Client: What is the target, and where does the binder sit?

Consultant: It is a GRAM domain-containing protein from unclassified Candidatus Peregrinibacteria, possibly just one domain of it. The site is a largely hydrophobic strand surface and its neighboring loops. All structures and outcomes here are computer predictions, not measurements.

Client: These are the sequences.

Target: MATKFELQQDENLLREEMVSYIKSKLHVQFGQMYLTTKRLVWSKNPNIFFGLIGMLFQALRGGVVFDIPLNDIASYENAQYGLNKKVLGIKLRDGTDLKFALSSKYEEWEQAFKSAGK

Starting minibinder, 79 residues: DLVLTEESVVAMAVGALERGGPDMLRFVLDSIGLVVQGPEAKELIDEAFERLKNMPPSERRAYAREFARRIVAIHRRQQ

Computed backbone of the complex, before any changes:
């Protein structure tokens, strides 16, 4: 079953925001991003906006998809995706690249990462 | 996953506004803009935001269907 995001005992939430995961050019997923003192978490939210369709989709697909310890993040940047300039690019130490479309300005996330020691 | 059909676009736009208000509508419409890119799509999306957020509930689905028809047509041309 899908894992729900929960803070650990010695963990504090630094920033939370609706953020889309850009899986590919034609594939975007709605969700919620959490930056904590320990990790960056992205949780897919399948129940956004749907009446009957949303209820069916909700039963199958929600939950934490990415749970990334801060030490695994090599770098972050304001990536571009088409005409969208509010894109958070995350590069992991293993070479993985992730892109997320932000609801807020990139600079607010940049400040949050800095407050987490990145 | 975001699946772009006329029905899904209508459901997302109207559902977003009704459940989460203008902020959720903006987020959903911007997310559609990640899939359907370009200045034509951006103009339609920005117009849809302004029209829907100010529109009486009884008129929303009819407008959303016309928006959906147009945005899906752009999407198909980009394939």

How do they meet?

Consultant: The binder's second helix lies across the strands, with F27 against target M18, V19, S20 and F30, and L34 among target I22, V28, Y81, N84 and A101. Its first helix reaches target F49 and F50, and its N-terminus runs alongside target H27 to F30.

Client: Each step makes substitutions in the binder and is compared with the running best. Step 1 is R19→P with L34→F.

Consultant: The pair is expected to hurt badly. R19 only grazes target F49, while L34 fills a hollow, and the variant has no reliable placement. Phenylalanine may crowd that hollow, or proline may disrupt the first helix.

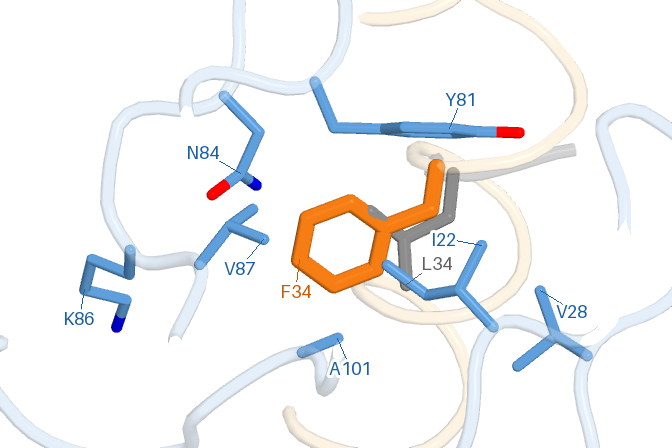
L34→F near target I22, V28, Y81 and A101, with the old side chain gray, the new one orange and target residues blue. These views use one predicted model apiece and draw its polar contacts as dashes; the text follows the consensus of the predictions, so the two can differ.

Client: What about A11→Y with M24→Y?

Consultant: Expect a far weaker binder. A11 rests on target F50, and M24 on target M18 and F49. With two bulky rings there, the docking becomes uncertain, perhaps for lack of room.

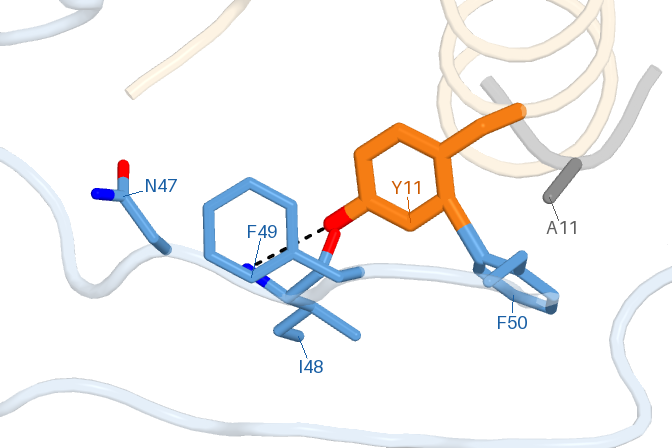
A11→Y beside target F49 and F50.

Client: Step 3 combines R19→K, F27→L, P39→L and H75→F.

Consultant: The calculation strongly disfavors it and finds no dependable arrangement. Three of these positions merely brush the target, so I suspect the loss of F27's broad ring from the strands, though nothing isolates it.

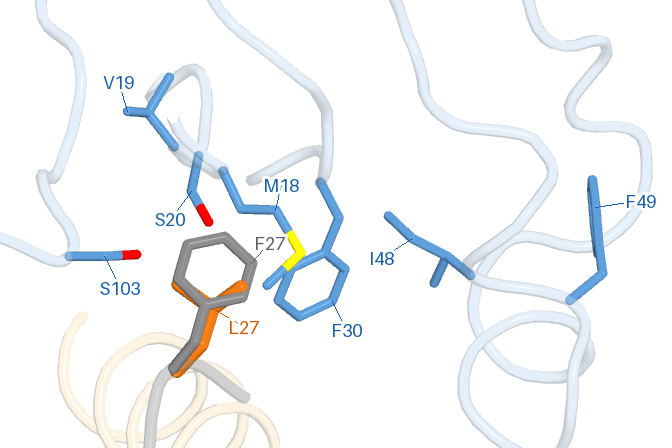
F27→L near target M18, V19, S20 and F30.

Client: And M24→Q, F27→I, L34→Y and H75→V?

Consultant: These are predicted to destabilize the complex severely, leaving its geometry unresolved. Three hydrophobic contacts change together: position 24 turns polar beside target M18, 27 loses its ring, and 34 grows. Any could be responsible.

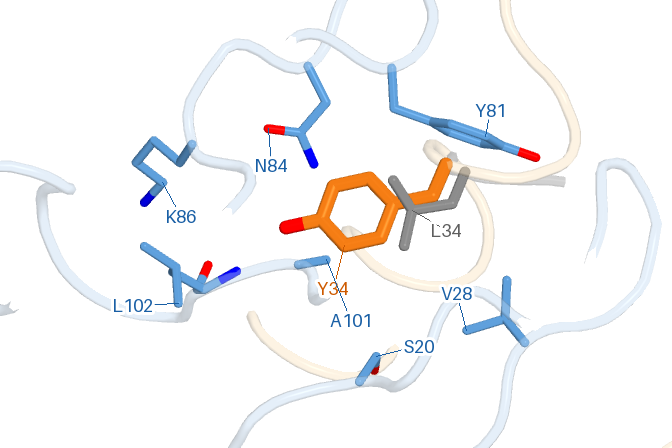
L34→Y, overlaid on the earlier design's pose, near target V28, Y81, N84 and A101.

Client: Step 5 is P22→D with S31→T.

Consultant: This is expected to enhance affinity and becomes the running best. T31 keeps serine's hydrogen bond to target S20 and its contact with target F30, and its extra methyl may fit more snugly. Position 22 has no steady target contact either way. Binder L2 loses side-chain contact with target V28, and binder V28 loses target F49, so the contacts don't readily explain the gain.

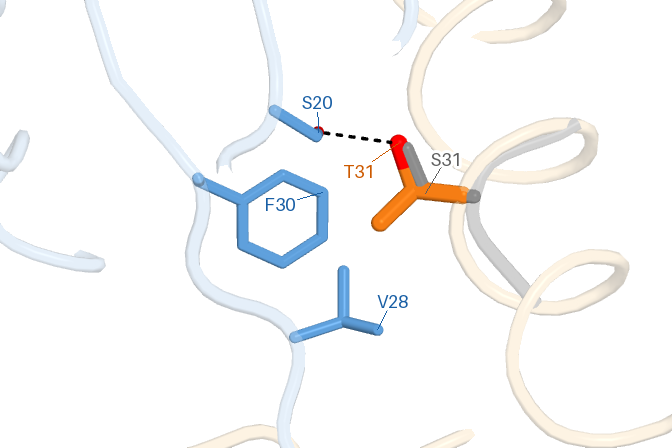
S31→T beside target S20, V28 and F30.

Client: How do A11→P and P39→K fare?

Consultant: They are predicted to stabilize the complex, and both carry forward. A11, by now only skimming target M55, gives way to a proline seated against target G51. A compact ring may suit the exposed backbone of a glycine. Position 39 stays at the edge of target L83, and the two effects can't be separated.

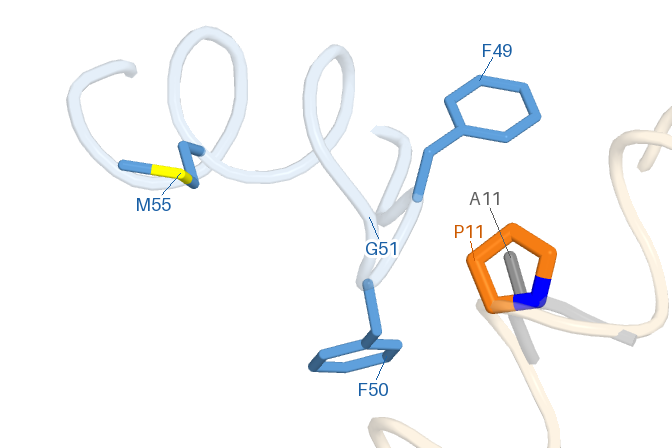
A11→P near target F50, G51 and M55.

Client: Step 7 is T31→Y with K42→V.

Consultant: A large loss of affinity is expected. T31 bonds to target S20 beside F30, K42 leans on target L83, and the variant can't be placed with confidence. Tyrosine probably needs more space than threonine's slot offers.

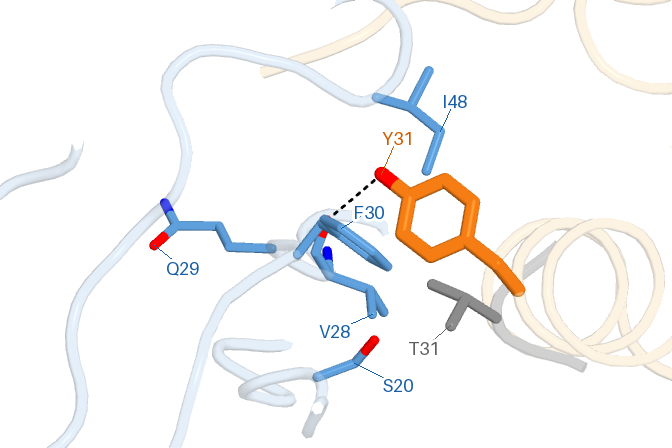
T31→Y near target S20, V28 and F30.

Client: What of R19→K with F27→I?

Consultant: The pair is heavily disfavored by the calculation, with no trustworthy docking. R19 now lies against target F50, and lysine preserves its charge. Isoleucine is the bigger change, lacking the flat face that F27 spreads over the strands.

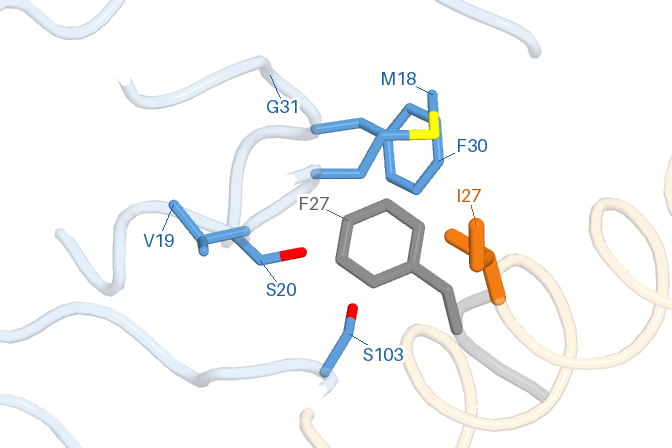
F27→I near target M18, V19, S20 and F30.

Client: Step 9 is L2→V with F27→M.

Consultant: This is expected to be a much weaker binder, with no settled orientation. L2 touches target F30 and makes a backbone hydrogen bond with target V28. Valine could keep that bond but has less reach, and flexible methionine may be a poor replacement for the ring at 27.

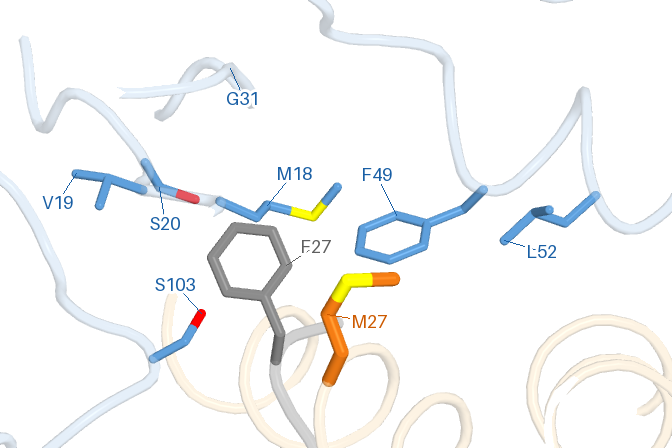
F27→M near target M18, V19 and S20.

Client: And A16→V with R61→D?

Consultant: They are expected to hurt. Position 16 trades a faint contact with target F50 for one with F49, and 61 has no steady partner on the target. The contacts explain little, though both new residues are less suited to helices.

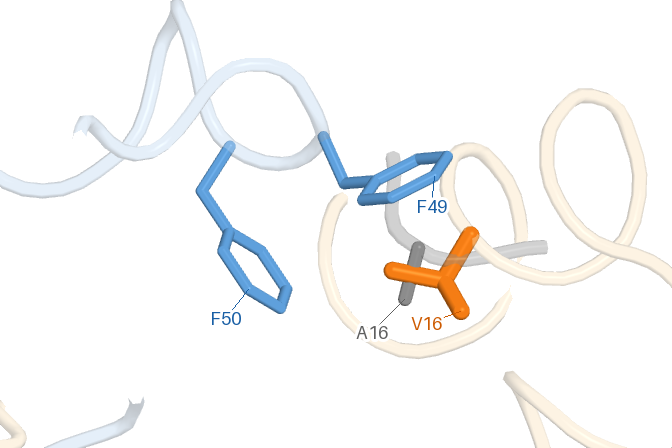
A16→V beside target F49 and F50.

Client: Step 11 is D1→E with Q79→E.

Consultant: That is expected to reduce affinity. D1 hydrogen-bonds to target H27 and Q29, whereas E1 still touches H27 but loses both bonds. Position 79 stays marginally in contact with target L26. The likely cause is that glutamate's extra carbon misplaces the carboxylate, although the added charge at 79 could contribute.

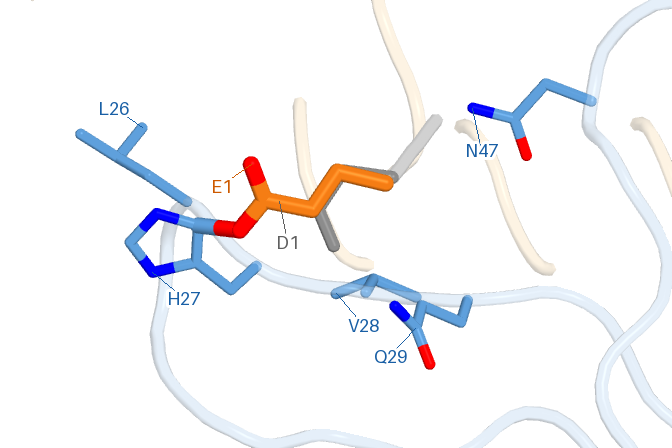
D1→E beside target H27 and Q29.

Client: What happens with S8→I, F27→T, Q37→L and G38→E?

Consultant: The complex is predicted to be greatly destabilized, and its arrangement is unclear. S8 has no steady contact, and Q37 and G38 only skirt the target's loops. Small, polar threonine probably leaves much of F27's patch uncovered, though losing the loop glycine may also matter.

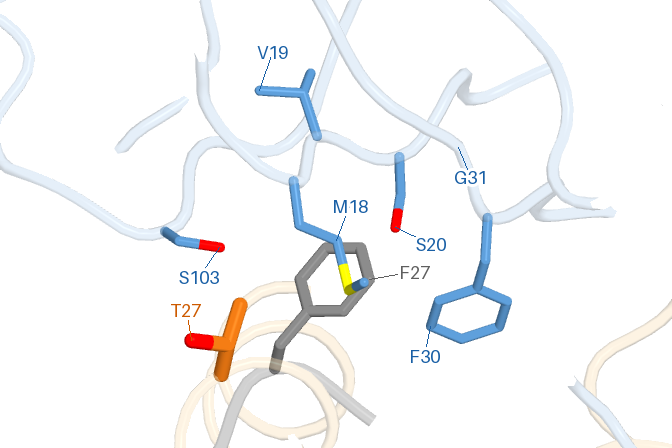
F27→T near target M18, V19, S20 and F30.

Client: Step 13 is P11→W with F27→L.

Consultant: The calculation is strongly against it, offering no credible placement. Tryptophan may be too large where P11 meets target G51, and leucine again removes the aromatic contact with the strands.

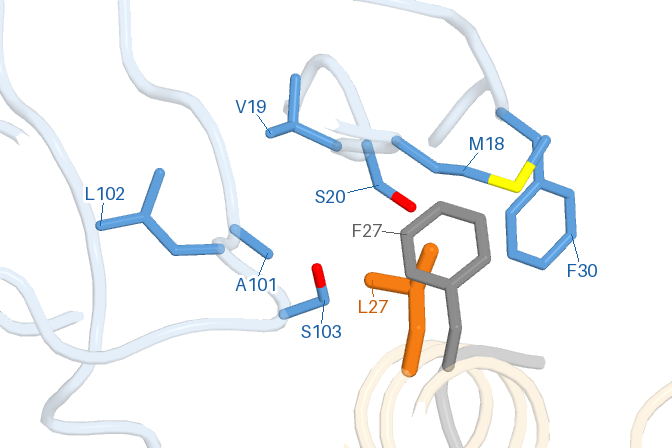
F27→L near target M18, S20, F30 and A101.

Client: And V35→W with G38→W?

Consultant: These are expected to hurt greatly. V35 sits against target V28, and G38 just reaches target L83. The docking turns unreliable, plausibly because two very large rings replace small residues close to the target.

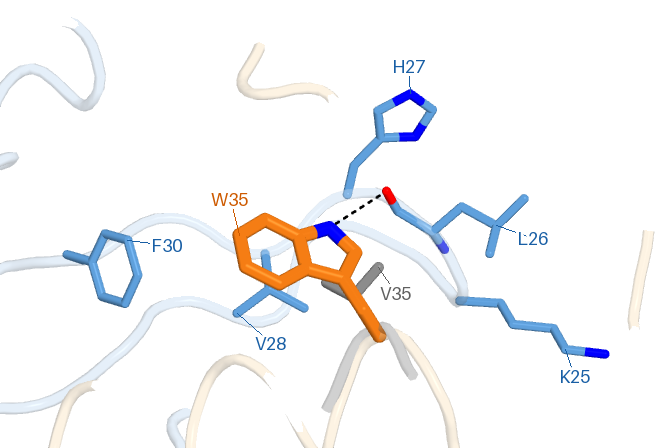
V35→W near target K25, L26 and V28.

Client: Step 15 is L2→F with L34→Q.

Consultant: Affinity is expected to fall sharply, and no convincing complex emerges. Glutamine puts a polar amide where L34 meets target I22, V28 and A101, which is probably costly. Phenylalanine could also disturb L2's backbone pairing with target V28.

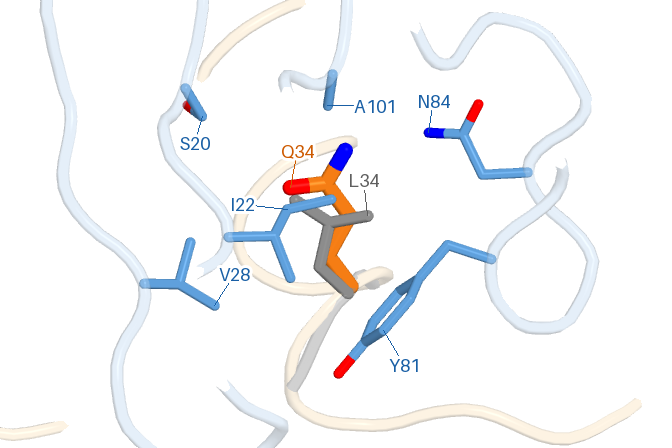
L34→Q, overlaid on the earlier design's pose, near target I22, V28 and A101.

Client: How about A16→M, M24→V, F27→I and K42→Y?

Consultant: The prediction is a far weaker binder whose position is uncertain. The neighbors covering target M18, binder M24 and F27, both become shorter and branched, which may leave a gap. Added bulk near target F50 and L83 clouds the attribution.

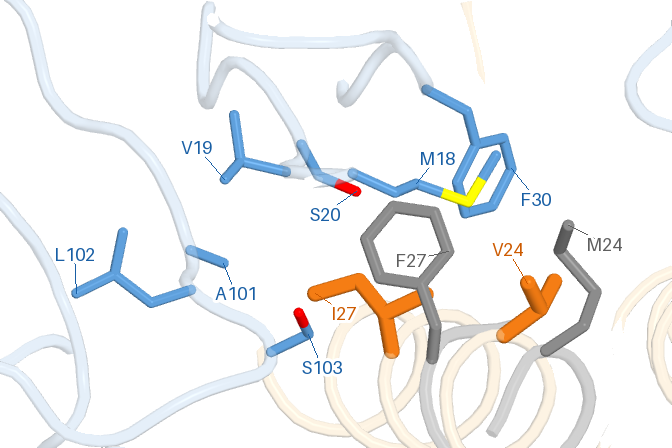
F27→I and M24→V near target M18, V19, S20 and F30.

Client: Step 17 is G15→V with V35→D.

Consultant: Together they are predicted to destabilize the complex drastically, with no clear docking. Aspartate brings a charge against hydrophobic target V28, and valine adds bulk where G15 passes target F50. Either might be enough.

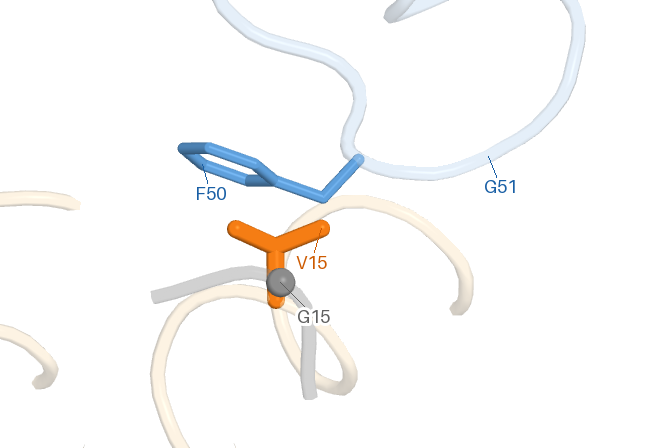
G15→V, overlaid on the earlier design's pose, beside target F50 and G51.

Client: What about R19→K, M24→L, K42→V and I71→M?

Consultant: This set is expected to help and becomes the running best. L24 keeps the contact with target M18, and V42 the one with target L83. Position 19 goes from resting on target F50 to grazing G51, while 71 has no steady contact. No new contact clearly explains the gain. Still, K19 and V42 are tolerated here, which points further toward F27→I in step 8 and T31→Y in step 7.

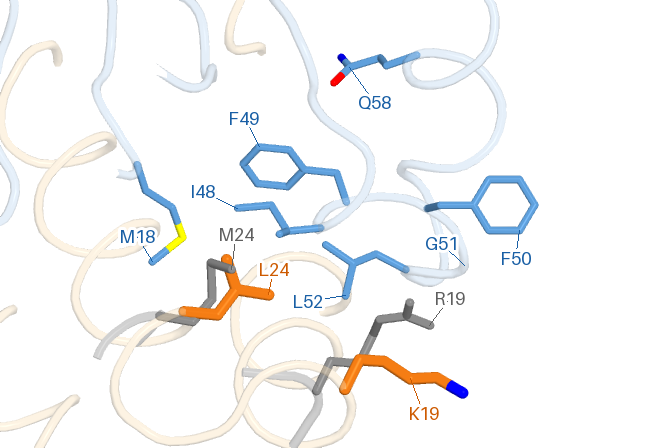
M24→L and R19→K near target M18, F49, F50 and G51.

Client: Step 19 is L34→Y with G38→D.

Consultant: The pair is expected to reduce affinity greatly. Y34 keeps target I22, V28, Y81 and N84 but loses A101, while position 38 still only brushes target L83. The binder shifts: its Q37 gains hydrogen bonds to the backbones of target Y81 and L83, but T31 no longer nestles against target S20. I infer that tyrosine sits poorly in the hollow and that the new bonds at the rim don't compensate.

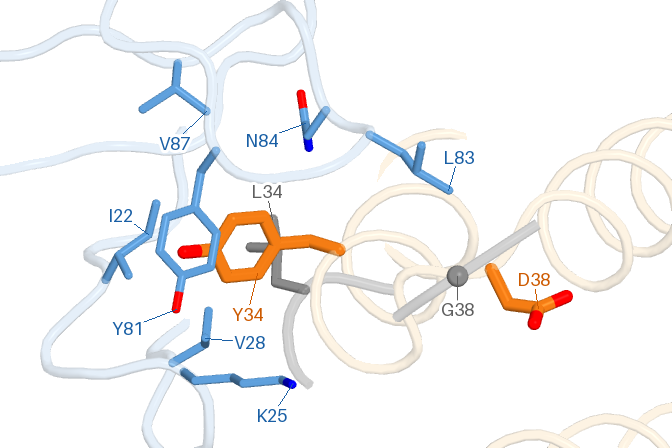
L34→Y and G38→D near target I22, V28, Y81, L83 and N84.

Client: Which design comes out best overall?

Consultant: The one from step 18, which is expected to be a far stronger binder than the start and has a confidently modelled interface. It carries A11→P, R19→K, P22→D, M24→L, S31→T, P39→K, K42→V and I71→M.

Its sequence: DLVLTEESVVPMAVGALEKGGDDLLRFVLDTIGLVVQGKEAVELIDEAFERLKNMPPSERRAYAREFARRMVAIHRRQQ

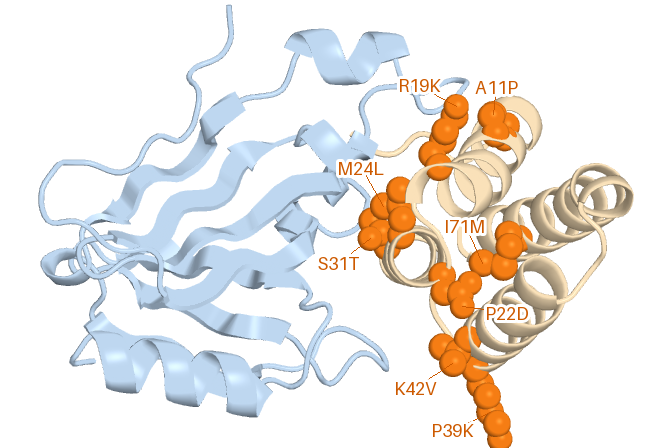
The whole final complex, with the target pale blue, the binder pale orange and side chains that differ from the start as orange spheres.

Client: So what does this target want from a binder?

Consultant: The predictions favor a closely fitted hydrophobic helix across its strands. Keep phenylalanine at binder 27, over target M18, V19, S20 and F30, and leucine at 34, among target I22, V28, Y81, N84 and A101. Every variant replacing either is predicted to be far weaker, although each includes other substitutions.

Between them, position 31 suits a small hydroxyl side chain, threonine in the best design, that bonds to target S20. Moderate hydrophobic residues complete the surface: binder L24 on target M18, M12 and V28 on target F30, V35 on target V28, and V42 on target L83. At the N-terminus, the calculation favors aspartate for its bonds to target H27 and Q29, followed by L2 pairing with the backbone of target V28.

The predictions argue against large aromatics at 11, 24, 31, 34 and 35, and against polar or charged replacements at 24, 27, 34 and 35. The predicted gains come with compact substitutions around an unchanged F27 and L34.